A nanobody against a Rhizobium STAS domain

Let's begin with a methionine. It sits on a helix of our target, a STAS domain-containing protein from an unclassified Rhizobium, and its flexible, nonpolar side chain lies beneath the CDR3 loop of our starting nanobody. Every structure and every outcome here is computed, and none has been measured.

Here is the target: MSGKAMKKLSLEKILDLNEASALHGKLMSMRGSDLAIDGSAVERCGALCIQVLMSASKTWEQEKLSFKFSNISDALVKTMQLIGVNHEMMLAKESKQ

Here is the starting binder: QVQLQESGGGLVQPGGSLRLSCTASESIDNFLTMGWYRQISGKERELVARIIISTGGTDYSDSVKGRFTITRDNTKNTVYLQMNSLKRGDTAVYYCNAFLFKGGRLSDIWGQGTQVTVSS

Structure prediction before any mutation:
């Protein structure tokens, strides 16, 4: 944390397929700083946007920077749990191939 | 590696109360949810109660609404399940769960489970 500015990203209300590229670009523009994600406004989120967030989380971890949710809507949590279970199943199948 | 330590299970009579505790091995401030699931013998594990760490919002299964209360104490990295008006049908192994981002993955972390037995 010392010497690095914290950045904040507020997620949009709707994060479906069409929003994935813009979300990715926004996250990439914020690399190099600790990042707090405000997910309180999210009403709907698709699997591709979840994958974008997961990939960003890994990038921040590899760069030894903080990536965390400062707030998260009930709808977003429930969607992440559903999609996260399916994602884990997909990863397990791929590693066995 | 997040680890979860459960306590508070035991034997209780119908109508009695128990309080389960679950302490995480690190700060829970950035967890997405914590909660309790149970496995009744011969059945699949089912959600009992869940709390969203950032907001404090709660979700309960219909079978425990009005009887069980989940709370959190972020300063102790602990969630609690207050179980009142216990019934024989609440007999199960109760598992603490944490759901979080870790290493670019969405992960469930589980405790070892604690037995709750409601019997006269």
């Amino acid at each position: 944390m010392s010497g690095k500015a914290m950045k904040k990203l507020s997620l949009e209300k709707i994060l479906d397929l069409n929003e994935a590229s813009a979300l990715h670009g926004k996250l990439m523009s914020m690399r190099g700083s600790d990042l707090a994600i405000d997910g309180s406004a999210v009403e709907r989120c698709g699997a591709l946007c979840i994958q974008v967030l997961m990939s960003a989380s890994k990038t921040w971890e590899q760069e030894k920077l903080s990536f965390k949710f400062s707030n998260i809507s009930d709808a977003l949590v429930k969607t992440m749990q559903l999609i996260g279970v399916n994602h884990e199943m997909m990863l397990a199948k791929e590693s066995k191939q | 590696q997040v680890q979860l330590q459960e306590s508070g299970g035991g034997l209780v009579q119908p109508g009695g109360s128990l309080r389960l505790s679950c302490t995480a091995s690190e700060s829970i401030d950035n967890f997405l949810t914590m909660g309790w699931y149970r496995q009744i013998s011969g059945k699949e594990r089912e959600l009992v109660a869940r709390i969203i760490i950032s907001t404090g919002g709660t979700d309960y299964s219909d079978s425990v609404k009005g009887r069980f209360t989940i709370t959190r104490d972020n300063t102790k990295n602990t969630v609690y399940l207050q179980m009142n008006s216990l019934k024989r049908g609440d007999t199960a192994v109760y598992y603490c769960n944490a759901f979080l981002f870790k290493g670019g993955r969405l992960s469930d972390i589980w405790g070892q489970g604690t037995q709750v037995t409601v019997s006269s």

Numbering runs sequentially along each chain, with no antibody scheme. Our methionine is the target's Met80, touched by the binder's Phe99, Phe101 and Leu106. The binder's CDR1 lies against the target strand carrying Lys68 and Phe69, while Thr33 in CDR1 and Arg50 in CDR2 hydrogen-bond to the target's Gln81. At each step, a script alters the best design so far, which we call the parent, and we compare the two.

We start in CDR3 with p.Gly103Asn, which ranks level with the parent. The binder's Gly103 hydrogen-bonds to the target's Glu61 through its backbone, and asparagine does the same. A backbone bond needs no particular side chain, which may be why little changes. The parent stays.

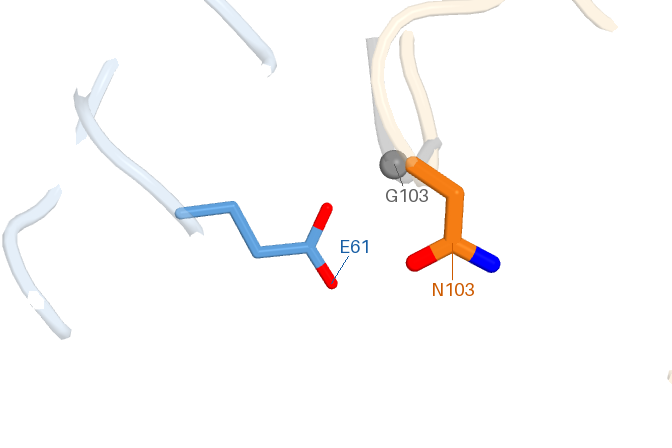
The p.Gly103Asn substitution beside the target's Glu61, with the old side chain gray, the new one orange and target residues blue. These views use one predicted model apiece and draw its polar contacts as dashes; only those that persist from model to model count as bonds in the text.

Next, p.Ser54Asn and p.Thr55Ile arrive together in CDR2, and the variant ranks far lower. In the parent, Ser54 hydrogen-bonds to the backbone of the target's Ile72, and Thr55 grazes the loop residues Asn71 and Ile72. The variant cannot be placed reliably on the target. Both new side chains are larger, so crowding is plausible, but we can't assign it to either. Both are discarded.

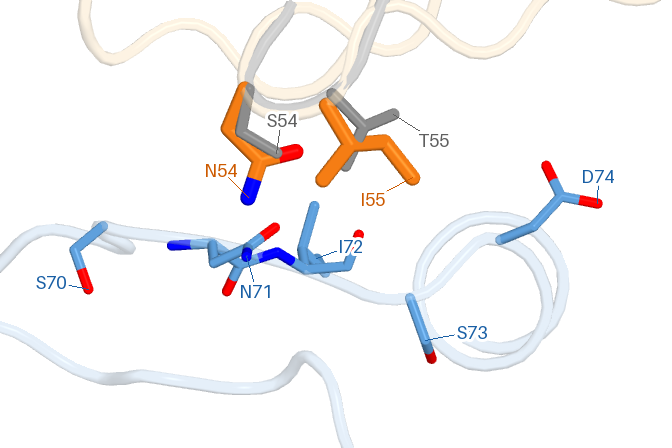
The p.Ser54Asn and p.Thr55Ile variant laid onto the parent's pose, near target residues Ser70 to Asp74.

Back in CDR3, p.Leu106Arg is predicted to destabilize the complex severely. The binder's leucine rests against the target's Met54, Met80 and Gly84, a nonpolar helical surface. With arginine, no dependable pose emerges, probably because this surface offers a long, charged side chain little in return for the water it must shed. Leucine stays.

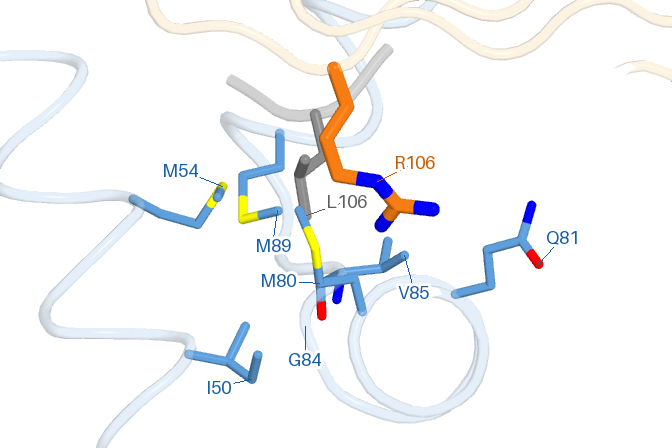
The p.Leu106Arg substitution among target residues including Met54, Met80 and Gly84.

At the same position, p.Leu106Val leaves the ranking essentially unchanged. The shorter valine keeps the target's Gly84 but loses both methionines, while the backbone of the binder's Gly103 and Gly104 gains hydrogen bonds to the target's Ser57. Staying nonpolar may be enough here, perhaps helped by those bonds. Without a gain, we keep the parent.

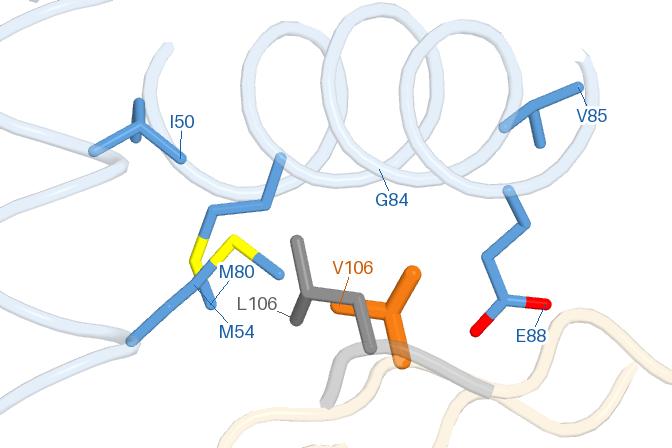
The p.Leu106Val substitution with the target's Met54, Met80, Gly84 and their neighbors.

Now p.Thr55Tyr, alone in CDR2, ranks far below the parent. The binder's threonine only brushes the target's Asn71 and Ile72, yet tyrosine leaves the binding arrangement uncertain. Light contact need not mean spare room, and the ring may simply not fit. We drop it.

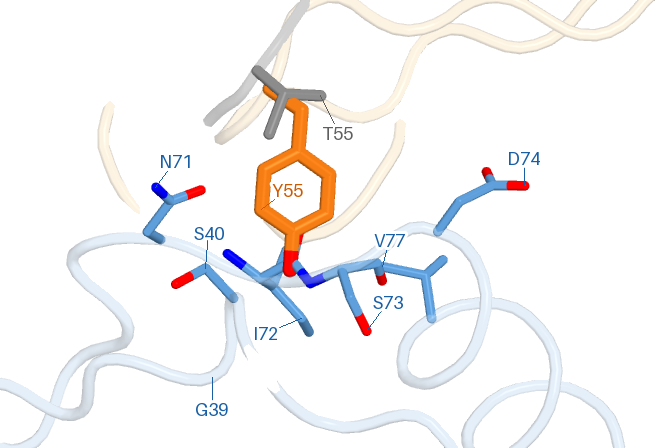
The p.Thr55Tyr variant laid onto the parent's pose, near the target's Asn71, Ile72 and Asp74.

Moving to CDR1, p.Asn30Asp is predicted to stabilize the complex. The binder's asparagine already lies against the target's Lys68. Aspartate, nearly the same shape, keeps that contact and adds a salt bridge, the likely source of the gain. Elsewhere, the binder's Gly103 trades the target's Glu61 for Ser57, and the binder's Arg105 loses its salt bridge to the target's Glu88. This becomes the parent.

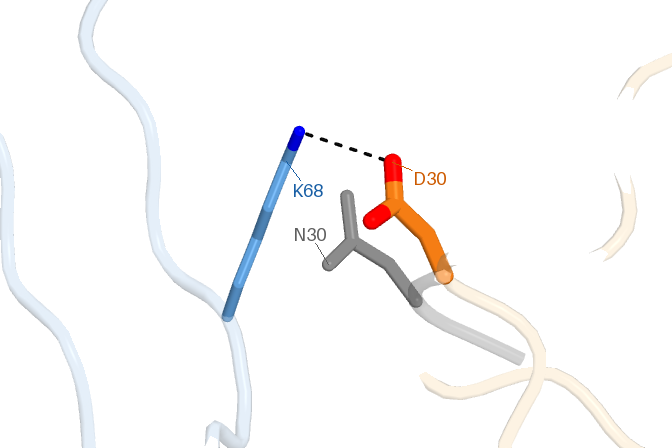
The p.Asn30Asp substitution beside the target's Lys68.

With p.Phe101Asn in CDR3, the ranking falls steeply. The binder's phenylalanine spans the target's helical Leu53, Met54 and Ser57 and its strand residues Phe67 and Phe69. A small, polar amide can hardly replace a ring in this largely hydrophobic site, and the variant finds no convincing placement. Phenylalanine remains.

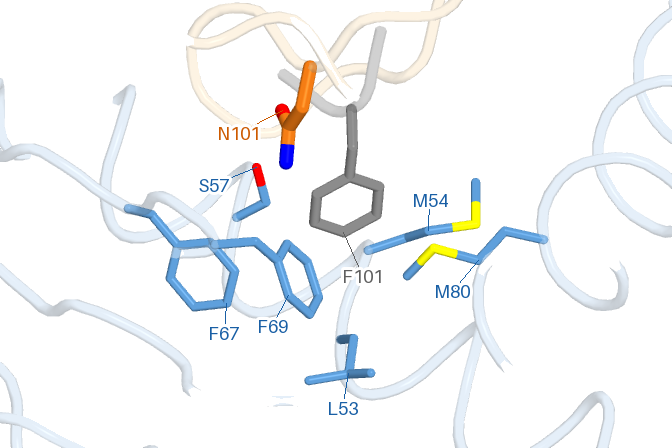
The p.Phe101Asn variant laid onto the parent's pose, among target residues including Leu53, Met54, Phe67 and Phe69.

Returning to CDR1, p.Asp30Gln ranks lower. The longer, neutral glutamine gives up both the contact and the salt bridge with the target's Lys68 and merely skims Phe67. The binder's Arg50 also loses its hydrogen bond to the target's Gln81. This supports a preference for a short acid beside the lysine, so aspartate stays.

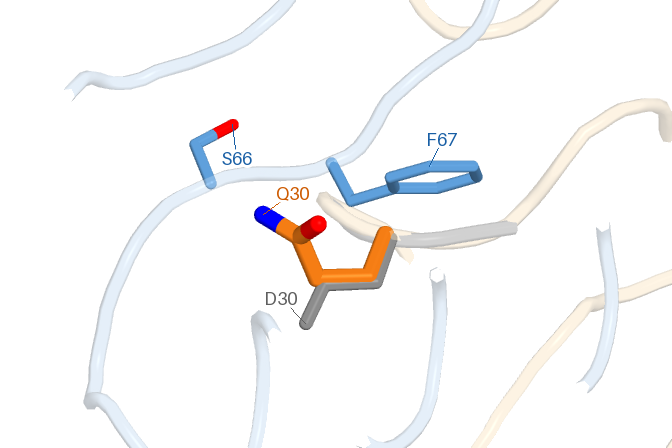
The p.Asp30Gln substitution near the target's Ser66 and Phe67, with the parent laid onto the new pose.

Also in CDR1, p.Leu32Asp is predicted to destabilize the complex greatly. The binder's leucine leans on the ring of the target's Phe69, whereas the aspartate variant has no trustworthy pose. An acid with a lysine to meet is one thing; against a nonpolar ring, its charge presumably goes unpaired. It is rejected.

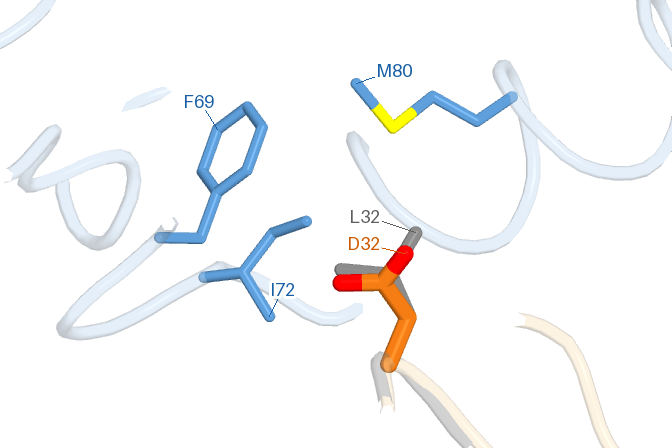
The p.Leu32Asp variant laid onto the parent's pose, near the target's Phe69, Ile72 and Met80.

In CDR2, p.Arg50Gln ranks higher than the parent. The binder's arginine hydrogen-bonds to the target's Gln81, but it also presses against the target's Lys78, positive charge beside positive charge. Glutamine keeps the hydrogen bond and loses the lysine contact, so the likely benefit is relief from repulsion. We carry it forward.

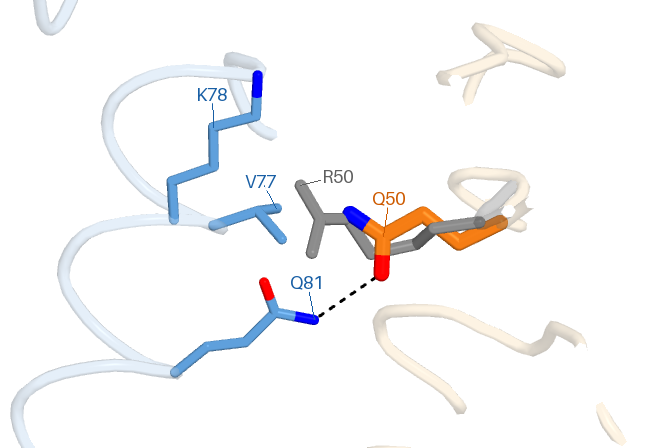
The p.Arg50Gln substitution with the target's Val77, Lys78 and Gln81.

Then comes p.Thr55His, which ranks much lower. The light touch of the binder's threonine on the target's Asn71 and Ile72 gives way to an unresolved pose. Histidine is smaller than tyrosine but still a ring, so limited space could explain both results. The parent is unchanged.

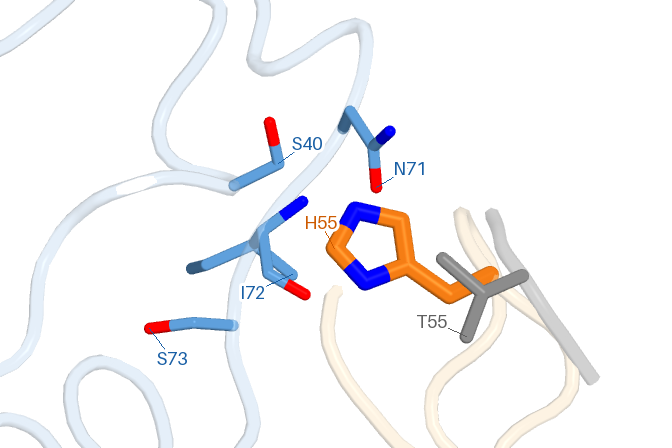
The p.Thr55His variant laid onto the parent's pose, near the target's Ser40, Asn71, Ile72 and Ser73.

Further along CDR2, p.Asp59Gln brings a large predicted destabilization. The binder's aspartate sits near the like-charged Asp74 of the target but also forms a salt bridge with the target's Lys78. Glutamine removes the charge behind both interactions, and the model can no longer settle on a pose. The attraction may matter more than the repulsion in this parent. We keep aspartate.

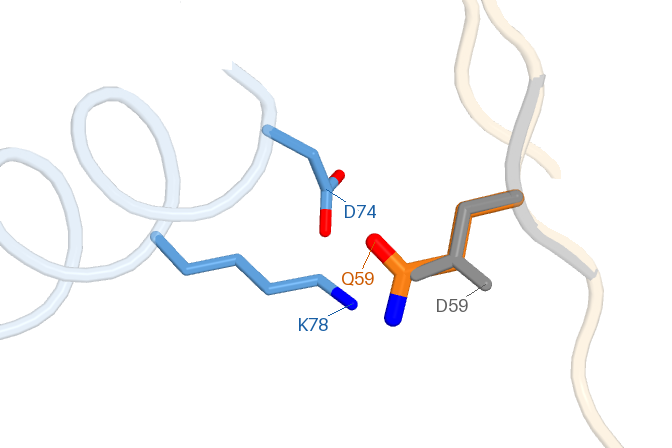
The p.Asp59Gln variant laid onto the parent's pose, beside the target's Asp74 and Lys78.

For p.Leu106Ser in CDR3, the ranking is far lower. The binder's leucine now covers the target's Met54, Met80, Ile83 and Gly84, while the serine variant docks unreliably. Valine was tolerated and neither arginine nor serine is, which suggests that nonpolar character matters more than exact length. Leucine is retained.

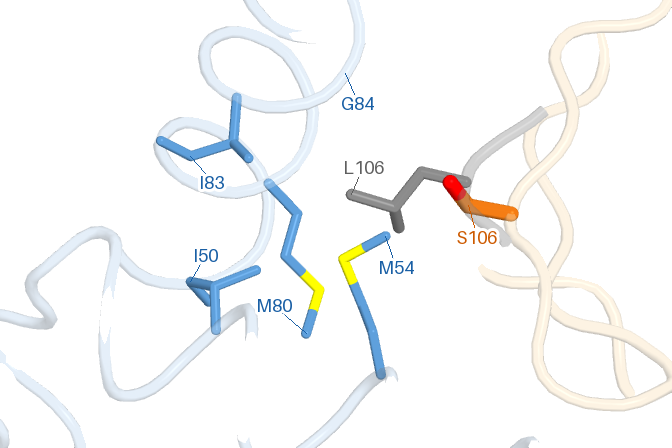
The p.Leu106Ser variant laid onto the parent's pose, near the target's Met54, Met80, Ile83 and Gly84.

The next step pairs p.Leu32Pro in CDR1 with p.Ser54Asp in CDR2, and it ranks far lower. In the parent, Leu32 meets the target's Phe69, and Ser54 by now only skims the target loop from Ser70 to Ile72. The variant has no credible placement. Proline could distort CDR1, or aspartate could bring an unwelcome charge, and we cannot tell which. Neither is kept.

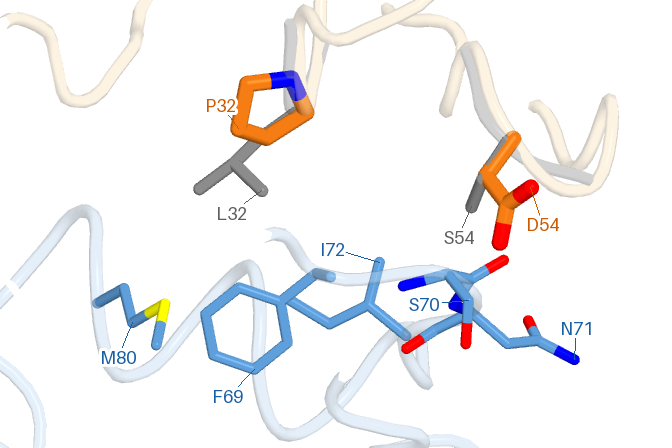
The p.Leu32Pro and p.Ser54Asp variant laid onto the parent's pose, near target residues Phe69 to Ile72 and Met80.

Near the end of CDR3, p.Asp108Asn is predicted to stabilize the complex. The binder's aspartate has no persistent target contact, while asparagine comes lightly against the target's Val85 and Glu88. So slight a contact explains little, but removing a negative charge may let the loop approach the glutamate. This is our new parent.

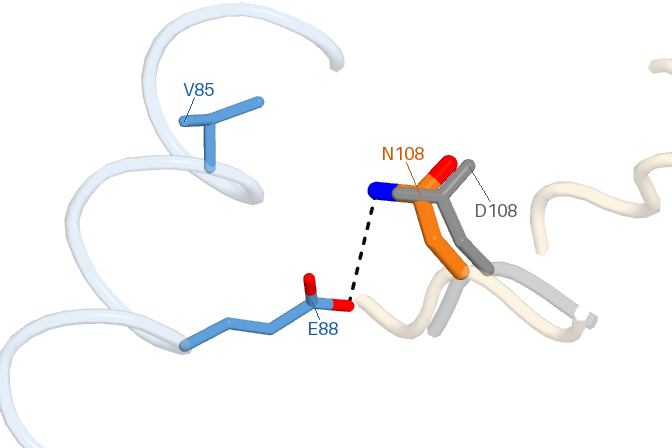
The p.Asp108Asn substitution near the target's Val85 and Glu88.

Together, p.Leu32Ile in CDR1 and p.Ser107Arg in CDR3 rank higher. Isoleucine leaves the target's Phe69 for glancing contacts with Ile72, Val77 and Met80. Serine had brushed the target's Glu88, and arginine finds no steady partner. Elsewhere, the binder's Arg105 now lies against the target's His87 and hydrogen-bonds to it, and the binder's Gly103 returns to the target's Glu61. The salt bridges of the binder's Asp30 and Asp59 disappear, so a higher ranking evidently doesn't require them. We can't divide the credit between the substitutions, and both go forward.

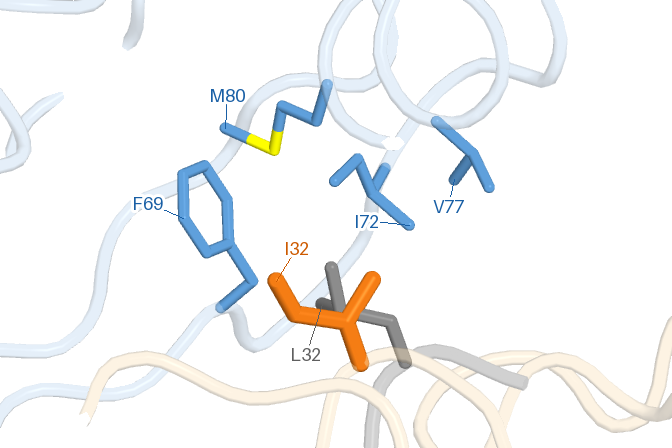
The p.Leu32Ile substitution with the target's Phe69, Ile72, Val77 and Met80.

In CDR2, p.Thr55Leu ranks far beneath this parent. The binder's threonine now sits against the target's Asn71, and with leucine the pose becomes doubtful. Every replacement tried here is bulkier and lacks threonine's hydroxyl close to the backbone, so either fit or loop shape could be at stake. Threonine stays.

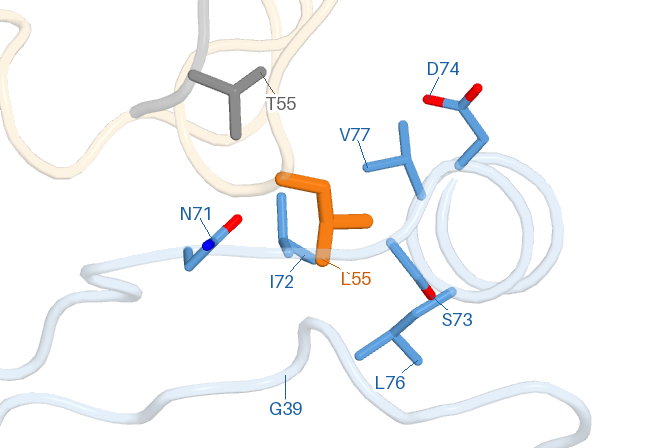
The p.Thr55Leu variant laid onto the parent's pose, near target residues including Asn71, Ile72 and Asp74.

Trimming a carbon in CDR1, p.Ile32Val is predicted to destabilize the complex sharply. Valine settles against the target's Val77 but loses isoleucine's light contacts with Ile72 and Met80. Meanwhile, the binder's Gly103 and Arg105 lose their hydrogen bonds to the target's Glu61 and His87, although the CDR3 backbone regains Ser57. The local contacts hardly explain so large a drop; perhaps the longer side chain helps seat the whole binder. We keep isoleucine.

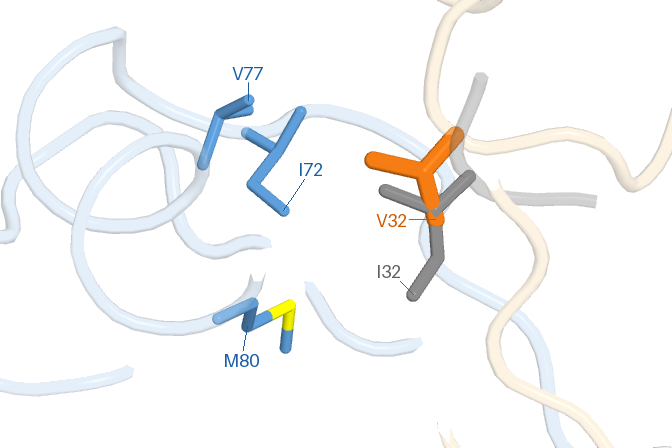
The p.Ile32Val substitution with the target's Ile72, Val77 and Met80.

In CDR3, p.Asn108Asp restores the starting residue and ranks far lower. In this parent, the asparagine rests against the target's Glu88 and hydrogen-bonds to it. Aspartate holds no steady contact, the pose shifts, and the binder's Arg105 loses the target's His87. An amide can donate a hydrogen bond to glutamate, whereas another carboxylate repels it, which fits the results in both directions. Asparagine stays.

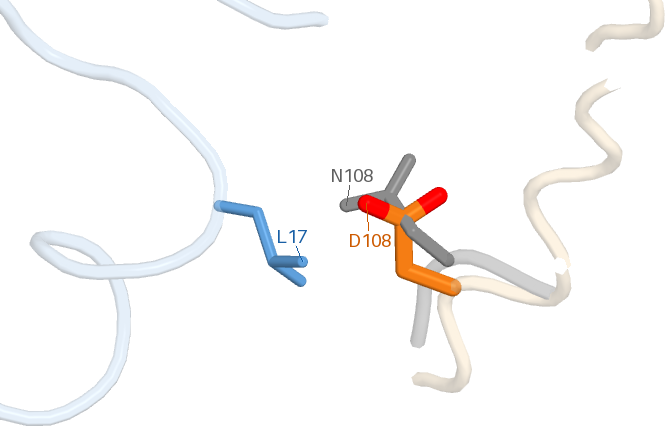
The p.Asn108Asp substitution with the target's Leu17, showing the parent laid onto the new pose.

The best design overall therefore carries p.Asn30Asp, p.Leu32Ile, p.Arg50Gln, p.Ser107Arg and p.Asp108Asn. It ranks far higher than the start, and its interface is predicted with confidence.

Here is its sequence: QVQLQESGGGLVQPGGSLRLSCTASESIDDFITMGWYRQISGKERELVAQIIISTGGTDYSDSVKGRFTITRDNTKNTVYLQMNSLKRGDTAVYYCNAFLFKGGRLRNIWGQGTQVTVSS

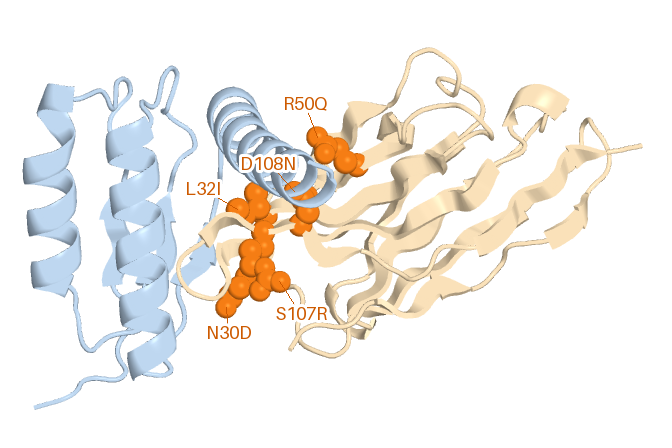
The whole final complex, with the target pale blue, the binder pale orange and side chains that differ from the start as orange spheres.

So what does this target want? The predictions favor a hydrophobic center over the target's Met54, Met80 and Phe69. The binder supplies it with an aromatic ring at 101 and a nonpolar side chain at 106, leucine or, in the starting background, valine. The binder's Phe99 also covers Met80, though it was never varied. At binder position 32, the predictions favor a full-sized aliphatic residue, leucine or isoleucine.

Around that center, they favor polar groups matched to their neighbors: aspartate at binder position 30 beside the target's Lys68, neutral glutamine at 50 bonding to Gln81, and neutral asparagine at 108 bonding to Glu88. They also favor keeping the binder's Thr55 and Asp59, although the latter's salt bridge does not persist. In the final model, the binder's Lys102 and the backbone of Gly103 engage the target's Glu61, and the binder's Arg105 engages His87.

The predictions disfavor polar or charged side chains in the hydrophobic center, added bulk at binder position 55, a shorter side chain at 32, and like charges facing the target's Lys78 or Glu88.